The binder covered a largely helical surface of a Roadblock/LAMTOR2 domain-containing protein from Bradymonadales, where aromatic and aliphatic side chains lay beside several acidic ones. The starting design was a 67-residue helical minibinder. All structures and effects on binding described here were computed, and none was checked by experiment.

Target sequence: MTVLEMSNERRRSRSKQAIQAIMLQLEHIYSREKLRNFTLGDSRGLVIASAGEQFESDALAAYAPLLARCVDRQCRQSILANVDNFVPGVDERSLHVRTFEIDGEELYLSLVGQPGVYQHVGLYRAITGVRRIFRQSALAA

Starting binder sequence: MEESLKELIRRFGESDDPEVRREARRAYRLLRRAARLAARDPEESDELMREVKEVLRRQAEKEGEEQ

Co-folded model of the target and the binder:
């Protein structure tokens, strides 16, 4: 095993620890704020960690990169129409997607609140917590 | 009134007819593939989505025509 291969193994181990912490954070906020879904996905559209129904989490992760790249409302509405096939009833006011980068990889956090309920504090706490965990993981190197 | 693709796949996947169950499982795999391709190959993703919708819609119509 080369020095580079050993370095990659340490990165993967740290990333797993950070993702475990994020999964616990997601589950905590999901339960506390009565969210419908809370999903962290990668740039390939695969779920890394989630709370809520898995079928819906799979779709949220798959469409999150597209939603994050939309430049106008018409693009966003078109993608949300596809998401609705998997996650019935979501719209711009209940689904929030945030993008961040860890170790050169873009990640996507998708939060779905309950219909007709705005969870601004829960959304802020979730986004802030995930960013903090990833920042702390990166700095601990 | 209008069922989502998620609701159709779940319902048909619970059918007593093994052919209907197989079609539902196929539709589910295609739907997941379409979702994964959405960012990288949107034209293929759209084609797969249309295929899934057509298959499931036809199954729903057959169900409605039965007594």
């Amino acid at each position: 095993m080369t020095v580079l291969e050993m370095s990659n193994e340490r990165r993967r181990s740290r990333s797993k620890q950070a993702i475990q912490a994020i999964m616990l954070q997601l589950e905590h906020i999901y339960s506390r704020e009565k969210l419908r879904n809370f999903t962290l996905g990668d740039s390939r559209g695969l779920v890394i960690a989630s709370a809520g129904e898995q079928f819906e989490s799979d779709a949220l992760a798959a469409y999150a990169p597209l939603l994050a790249r939309c430049v106008d409302r018409q693009c966003r509405q078109s993608i949300l129409a596809n998401v609705d096939n998997f996650v019935p009833g979501v719209d711009e006011r209940s689904l929030h997607v945030r993008t961040f980068e860890i170790d050169g990889e873009e990640l996507y956090l998708s939060l779905v609140g309950q219909p007709g309920v705005y969870q601004h504090v829960g959304l802020y706490r979730a986004i802030t917590g995930v960013r903090r965990i990833f920042r702390q993981s990166a700095l601990a190197a | 009134m209008e069922e989502s693709l998620k609701e159709l796949i779940r319902r048909f996947g619970e059918s007593d007819d093994p052919e209907v169950r197989r079609e539902a499982r196929r539709a589910y795999r295609l739907l997941r593939r379409a979702a994964r391709l959405a960012a990288r190959d949107p034209e293929e993703s759209d084609e797969l989505m249309r295929e899934v919708k057509e298959v499931l819609r036809r199954q729903a119509e057959k169900e409605g025509e039965e007594q």

In the starting model, K6 in the binder's first helix formed salt bridges with target E53 and E56. From the second helix, Y28 lay against target F55, R32 paired with target D58, and L31, A35 and A38 rested on target F86 or Y63. Binder A39, in the following loop, met target L66, and M49, in the third helix, met target F86. Each variant was compared with the parent sequence, the most favorable design up to that point.

Variant 1 combined L31→M and A35→L in the binder's second helix and was predicted to strengthen binding greatly. Whereas alanine at position 35 had reached only target Y63 and F86, leucine also reached D58, A59 and A62. M31 kept the contact with target F86 and added F55. Elsewhere, binder A38 gained target A62, while K6 lost its salt bridge to target E56 and a backbone hydrogen bond to N85. Fuller burial of nonpolar surface probably outweighed these losses, although the two substitutions were not tested separately. This variant became the parent sequence.

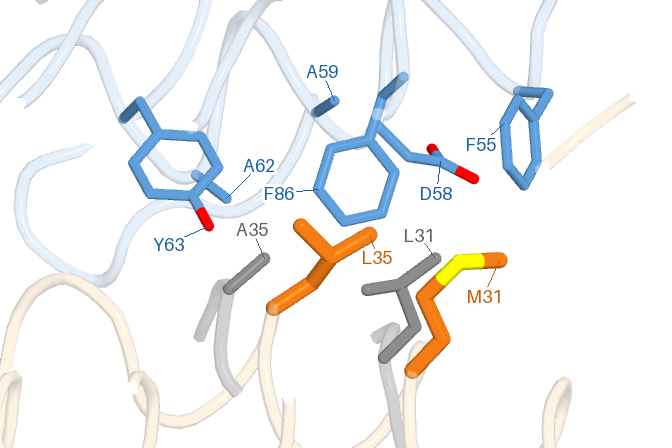
Binder substitutions A35→L and L31→M near target F55, A59, Y63 and F86, with old side chains in gray, new ones in orange and target residues in blue. In every panel, a dashed line is a polar contact in that particular model; only those that persist from model to model count as bonds in the text.

Variant 2, with K6→L in the first helix and K53→R in the third, was predicted to weaken binding substantially. Leucine still lay against target F55 but could not replace the lysine's salt bridge to target E53. New interactions, including a hydrogen bond from binder R53 to target N85 and a salt bridge from binder R10 to target E53, did not compensate. The lost charge at position 6 was a plausible cause, and neither substitution was kept.

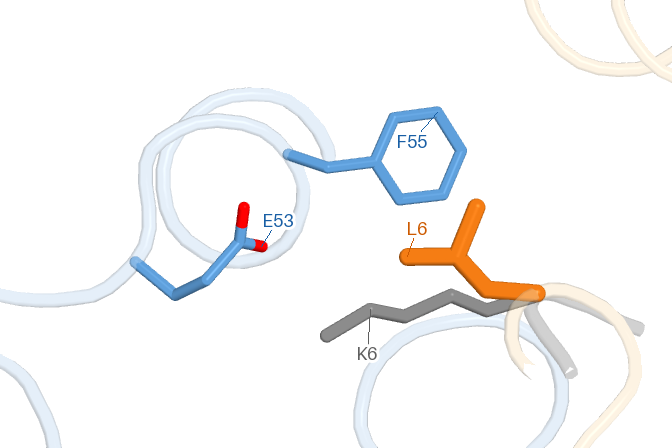
Binder K6→L beside target E53 and F55.

In variant 3, M31→F in the second helix and P42→F in the third were predicted to weaken binding sharply. No reliable model of the complex emerged, so the new contacts were unknown. In the parent sequence, M31 lay against target F55 and F86, and P42 only grazed target L66. A rigid ring may have fitted poorly where flexible methionine had sat, or replacing proline may have disturbed the start of the third helix.

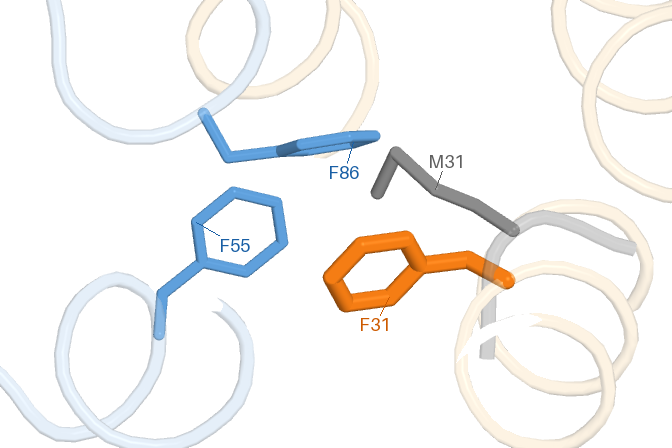
Binder M31→F beside target F55 and F86.

Variant 4 introduced D41→N in the loop after the second helix and left predicted binding essentially unchanged. Neither side chain made a persistent contact with the target, which fitted the indifference to this charge. Binder K6 regained its salt bridge to target E56 without evident benefit, and the parent sequence was retained.

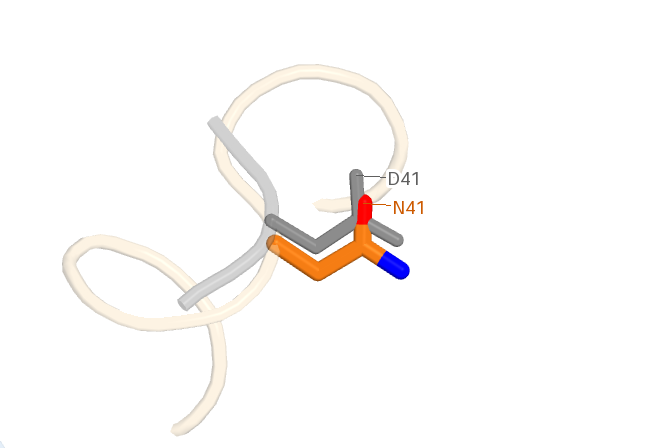
Binder D41→N, with no target residue close enough to be shown.

Variant 5 paired K6→Q with M49→R in the third helix, and a large loss of binding was predicted. The binder could not be placed with confidence. Glutamine removed the charge that had paired with target E53, while arginine put a charge where methionine had covered the ring of target F86. Either could have been costly, and both were discarded.

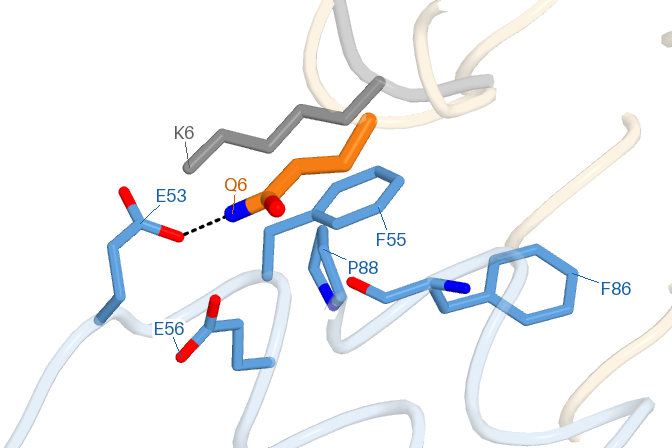
Binder K6→Q near target E53, F55 and E56.

For variant 6, S4→A near the binder's amino terminus and R32→K in the second helix were predicted to weaken binding markedly. S4 had only brushed target P88, whereas R32 had lain against target D58 and formed a salt bridge with it. Lysine keeps the charge but is shorter and lacks arginine's broad hydrogen-bonding group, which may have mattered. With no dependable model of the complex, the cause remained uncertain.

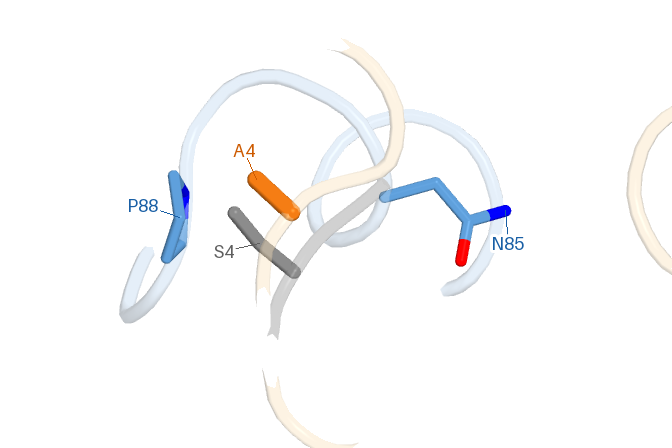
Binder S4→A near target N85 and P88.

Variant 7 carried the reversion L35→A together with D46→N in the third helix and was predicted to weaken binding greatly. Alanine kept only target F86, giving up D58, A59, A62 and Y63, and binder A38 also lost target A62. Position 46 lost no more than a faint contact with target N82. The pattern suggested that the bulk of L35 had supplied much of the gain in variant 1, and the leucine stayed.

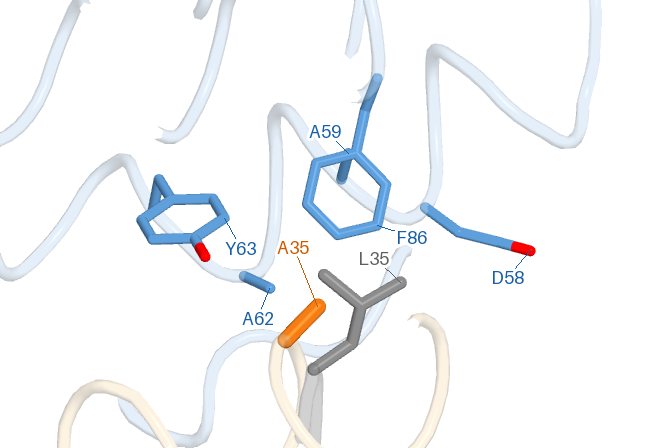
Binder L35→A facing target D58, A59, A62, Y63 and F86.

In variant 8, R36→L in the second helix was combined with M49→Y, and predicted binding fell steeply. The position of the binder on the target was left unresolved. R36 had been only marginally in contact with target R44, while M49 had rested on target F86. As with arginine in variant 5, a large side chain bearing a polar group may have suited position 49 poorly, but neither variant isolated that change.

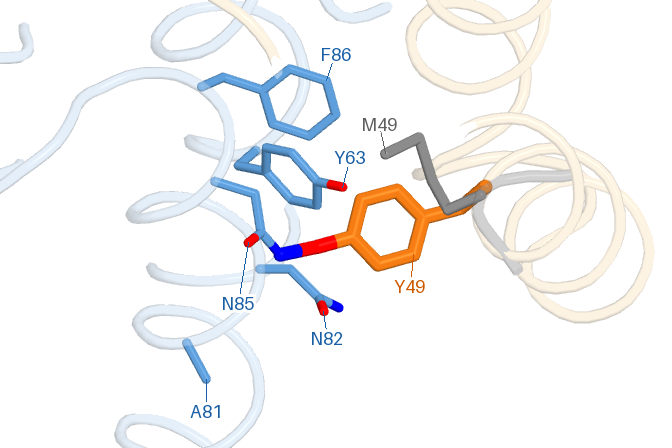
Binder M49→Y near target Y63, N82, N85 and F86.

Variant 9, with K6→R and the third-helix substitution E44→K, was predicted to bind about as well as the parent sequence. Arginine reproduced the lysine's salt bridge to target E53 and its contact with F55, while binder position 44 stayed clear of the target with either charge. Position 6 thus appeared to accept either long, basic side chain. Offering no advantage, the pair was not carried forward.

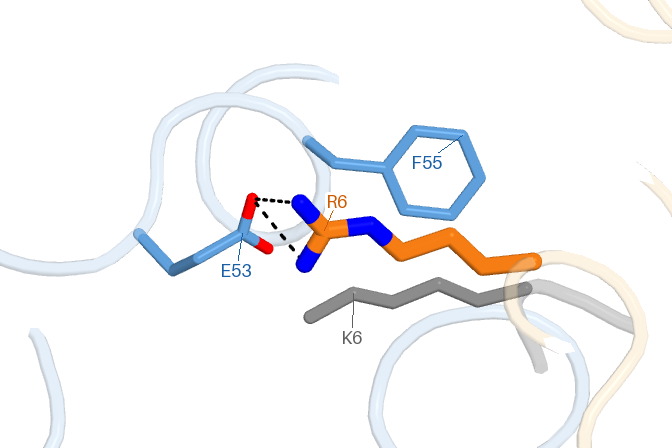
Binder K6→R beside target E53 and F55.

Variant 10 made the single substitution E51→Q in the third helix, with no appreciable effect on predicted binding. Neither glutamate nor glutamine engaged the target consistently, so removing the charge presumably altered little at the interface. The parent sequence was unchanged.

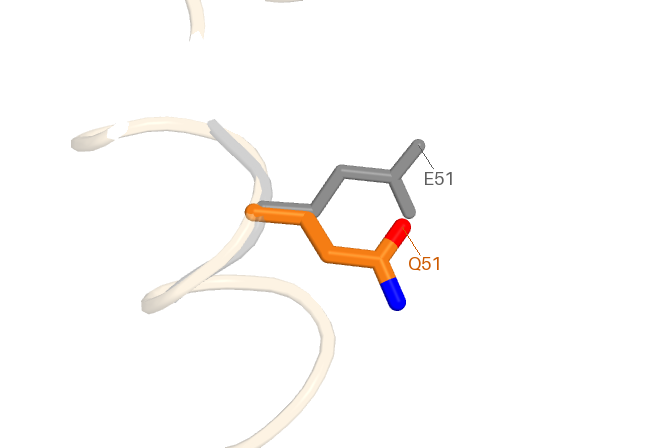
Binder E51→Q, with no target residue near enough to be drawn.

In variant 11, the loop substitution A39→F together with D46→N was predicted to strengthen binding. Alanine had contacted only target P65 in the parent sequence, whereas phenylalanine extended across P65, L66 and R69. N46, like the aspartate before it, made only glancing contact with target N82. Binder K6 recovered its salt bridge to target E56, and A38 lost target A62. The added nonpolar coverage at position 39 was the likelier source of the gain, although it was not isolated. Both substitutions entered the parent sequence.

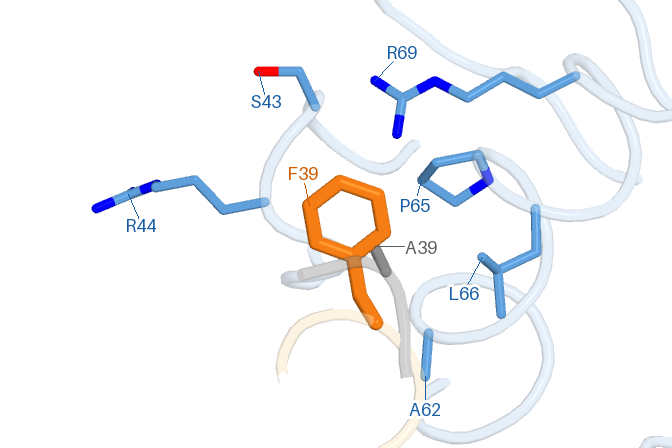
Binder A39→F near target R44, P65, L66 and R69.

Variant 12 combined L5→F in the first helix with K53→R and was predicted to weaken binding considerably. Phenylalanine lay against target N85 much as leucine had, and binder position 53 lost only a marginal contact with the same residue. These contacts did not explain so large an effect. K53→R had also been present in variant 2, so it may have contributed to both losses. Neither substitution was adopted.

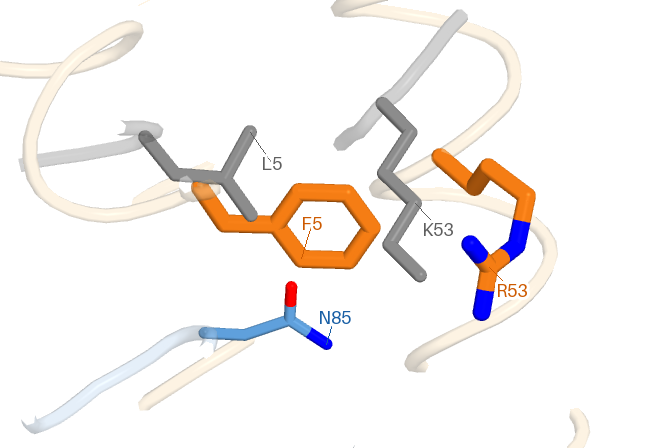
Binder L5→F and K53→R with target N85.

Variant 13 placed R32→P and L35→M in the second helix and was predicted to weaken binding. Proline abolished the salt bridge to target D58 and only skimmed F55. Methionine kept target D58, A59 and F86 and reached F55 and A62, but lost Y63. Because methionine still covered much of the patch, the missing salt bridge and proline's tendency to distort helices seemed the more probable causes. The parent sequence kept R32 and L35.

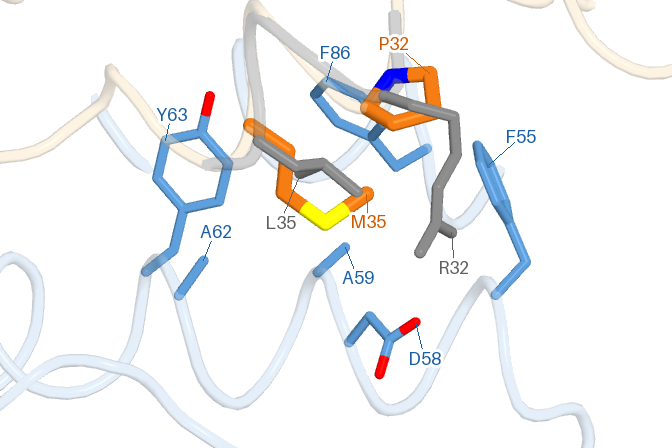
Binder L35→M and R32→P near target F55, D58, Y63 and F86.

With F39→I as its only substitution, variant 14 was predicted to strengthen binding. Isoleucine preserved the contacts with target P65 and L66 and exchanged R69 for R44. The improvement belonged to this position alone, and suggested that a compact, branched side chain fitted between the target's helix and its R44 loop better than a flat ring. This variant became the parent sequence.

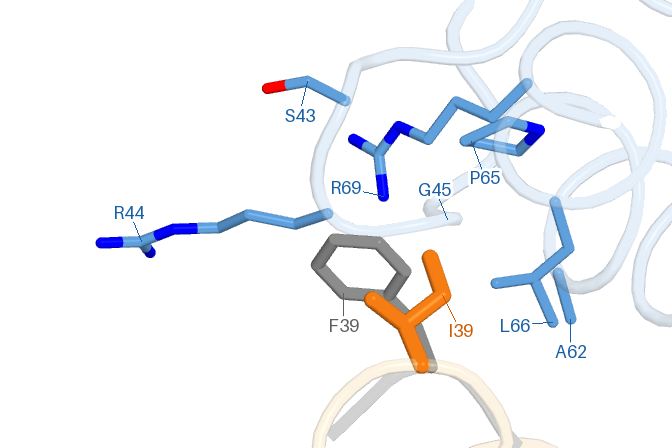
Binder F39→I among target R44, P65, L66 and R69.

In variant 15, K6→E and M31→F were predicted to weaken binding severely. The modelled arrangement was too uncertain for contacts to be assigned. Lysine had bridged target E53 and E56, so glutamate would be expected to replace attraction with repulsion. F31, beside target F55 and F86 if the binder stayed in place, had also accompanied the loss in variant 3. Both substitutions were dropped.

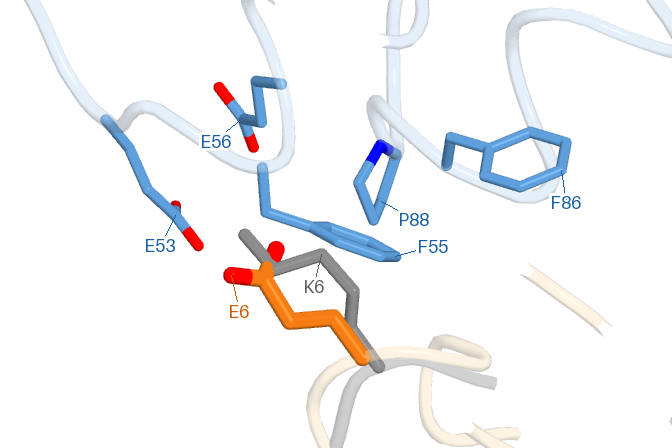
Binder K6→E, overlaid on the parent's pose, near target E53, F55 and E56.

Variant 16, carrying L35→G and I39→L, showed a large drop in predicted binding and gave no trustworthy placement of the binder. Glycine removed the side chain that had spanned the target from D58 to F86, and it also tends to destabilize helices. That probably outweighed the conservative change beside target R44, P65 and L66, so leucine at position 39 could not be judged on its own.

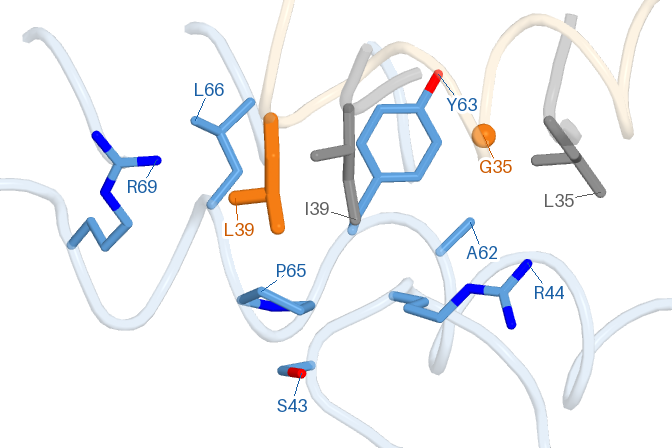
Binder I39→L and L35→G near target R44, A62, Y63, P65 and L66.

Variant 17 joined K6→E with L35→R and was predicted to weaken binding greatly. E6 kept its contact with target F55, but lost both salt bridges and sat close to the like charge of target E53. R35 formed a salt bridge with target D58 but gave up A62 and Y63, while binder R32 lost its own bridge to D58 and I39 lost target R44. The new ion pair therefore seemed merely to replace an existing one, at the cost of nonpolar contact. The parent sequence was retained.

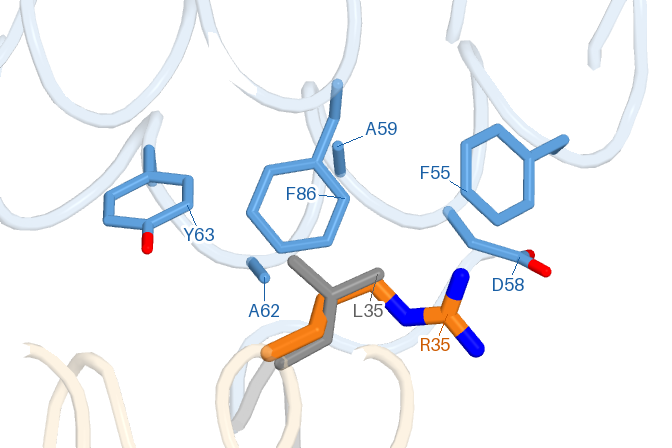
Binder L35→R facing target D58, A59, A62, Y63 and F86.

The best design overall was variant 14, which differed from the start by L31→M, A35→L, A39→I and D46→N. It had a confidently modelled interface and was predicted to bind far more strongly than the starting design.

Final binder sequence: MEESLKELIRRFGESDDPEVRREARRAYRLMRRALRLAIRDPEESNELMREVKEVLRRQAEKEGEEQ

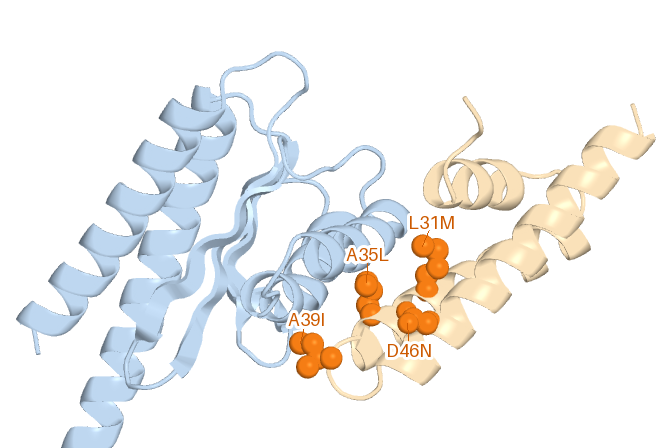
The final complex, with the target in pale blue, the binder in pale orange and the side chains that differ from the start as orange spheres.

Taken together, the predictions favored a nonpolar center bordered by basic side chains. At that center, leucine at binder position 35 covered target A59, A62, Y63 and F86, with M31 against F55 and F86 and M49 against N85 and F86. At position 39, isoleucine was preferred to phenylalanine against target R44, P65 and L66. The target's acidic residues were best matched by lysine or arginine at position 6, facing E53 and the nearby E56, and by arginine at position 32, facing D58.

The predictions disfavored small or charged residues at binder position 35, neutral or acidic residues at 6, phenylalanine at 31, lysine or proline at 32, arginine or tyrosine at 49, and arginine at 53. Each of these was tested alongside another substitution, so its individual cost remained an inference. Changes of charge at binder positions 41, 44 and 51, away from the target, made little predicted difference.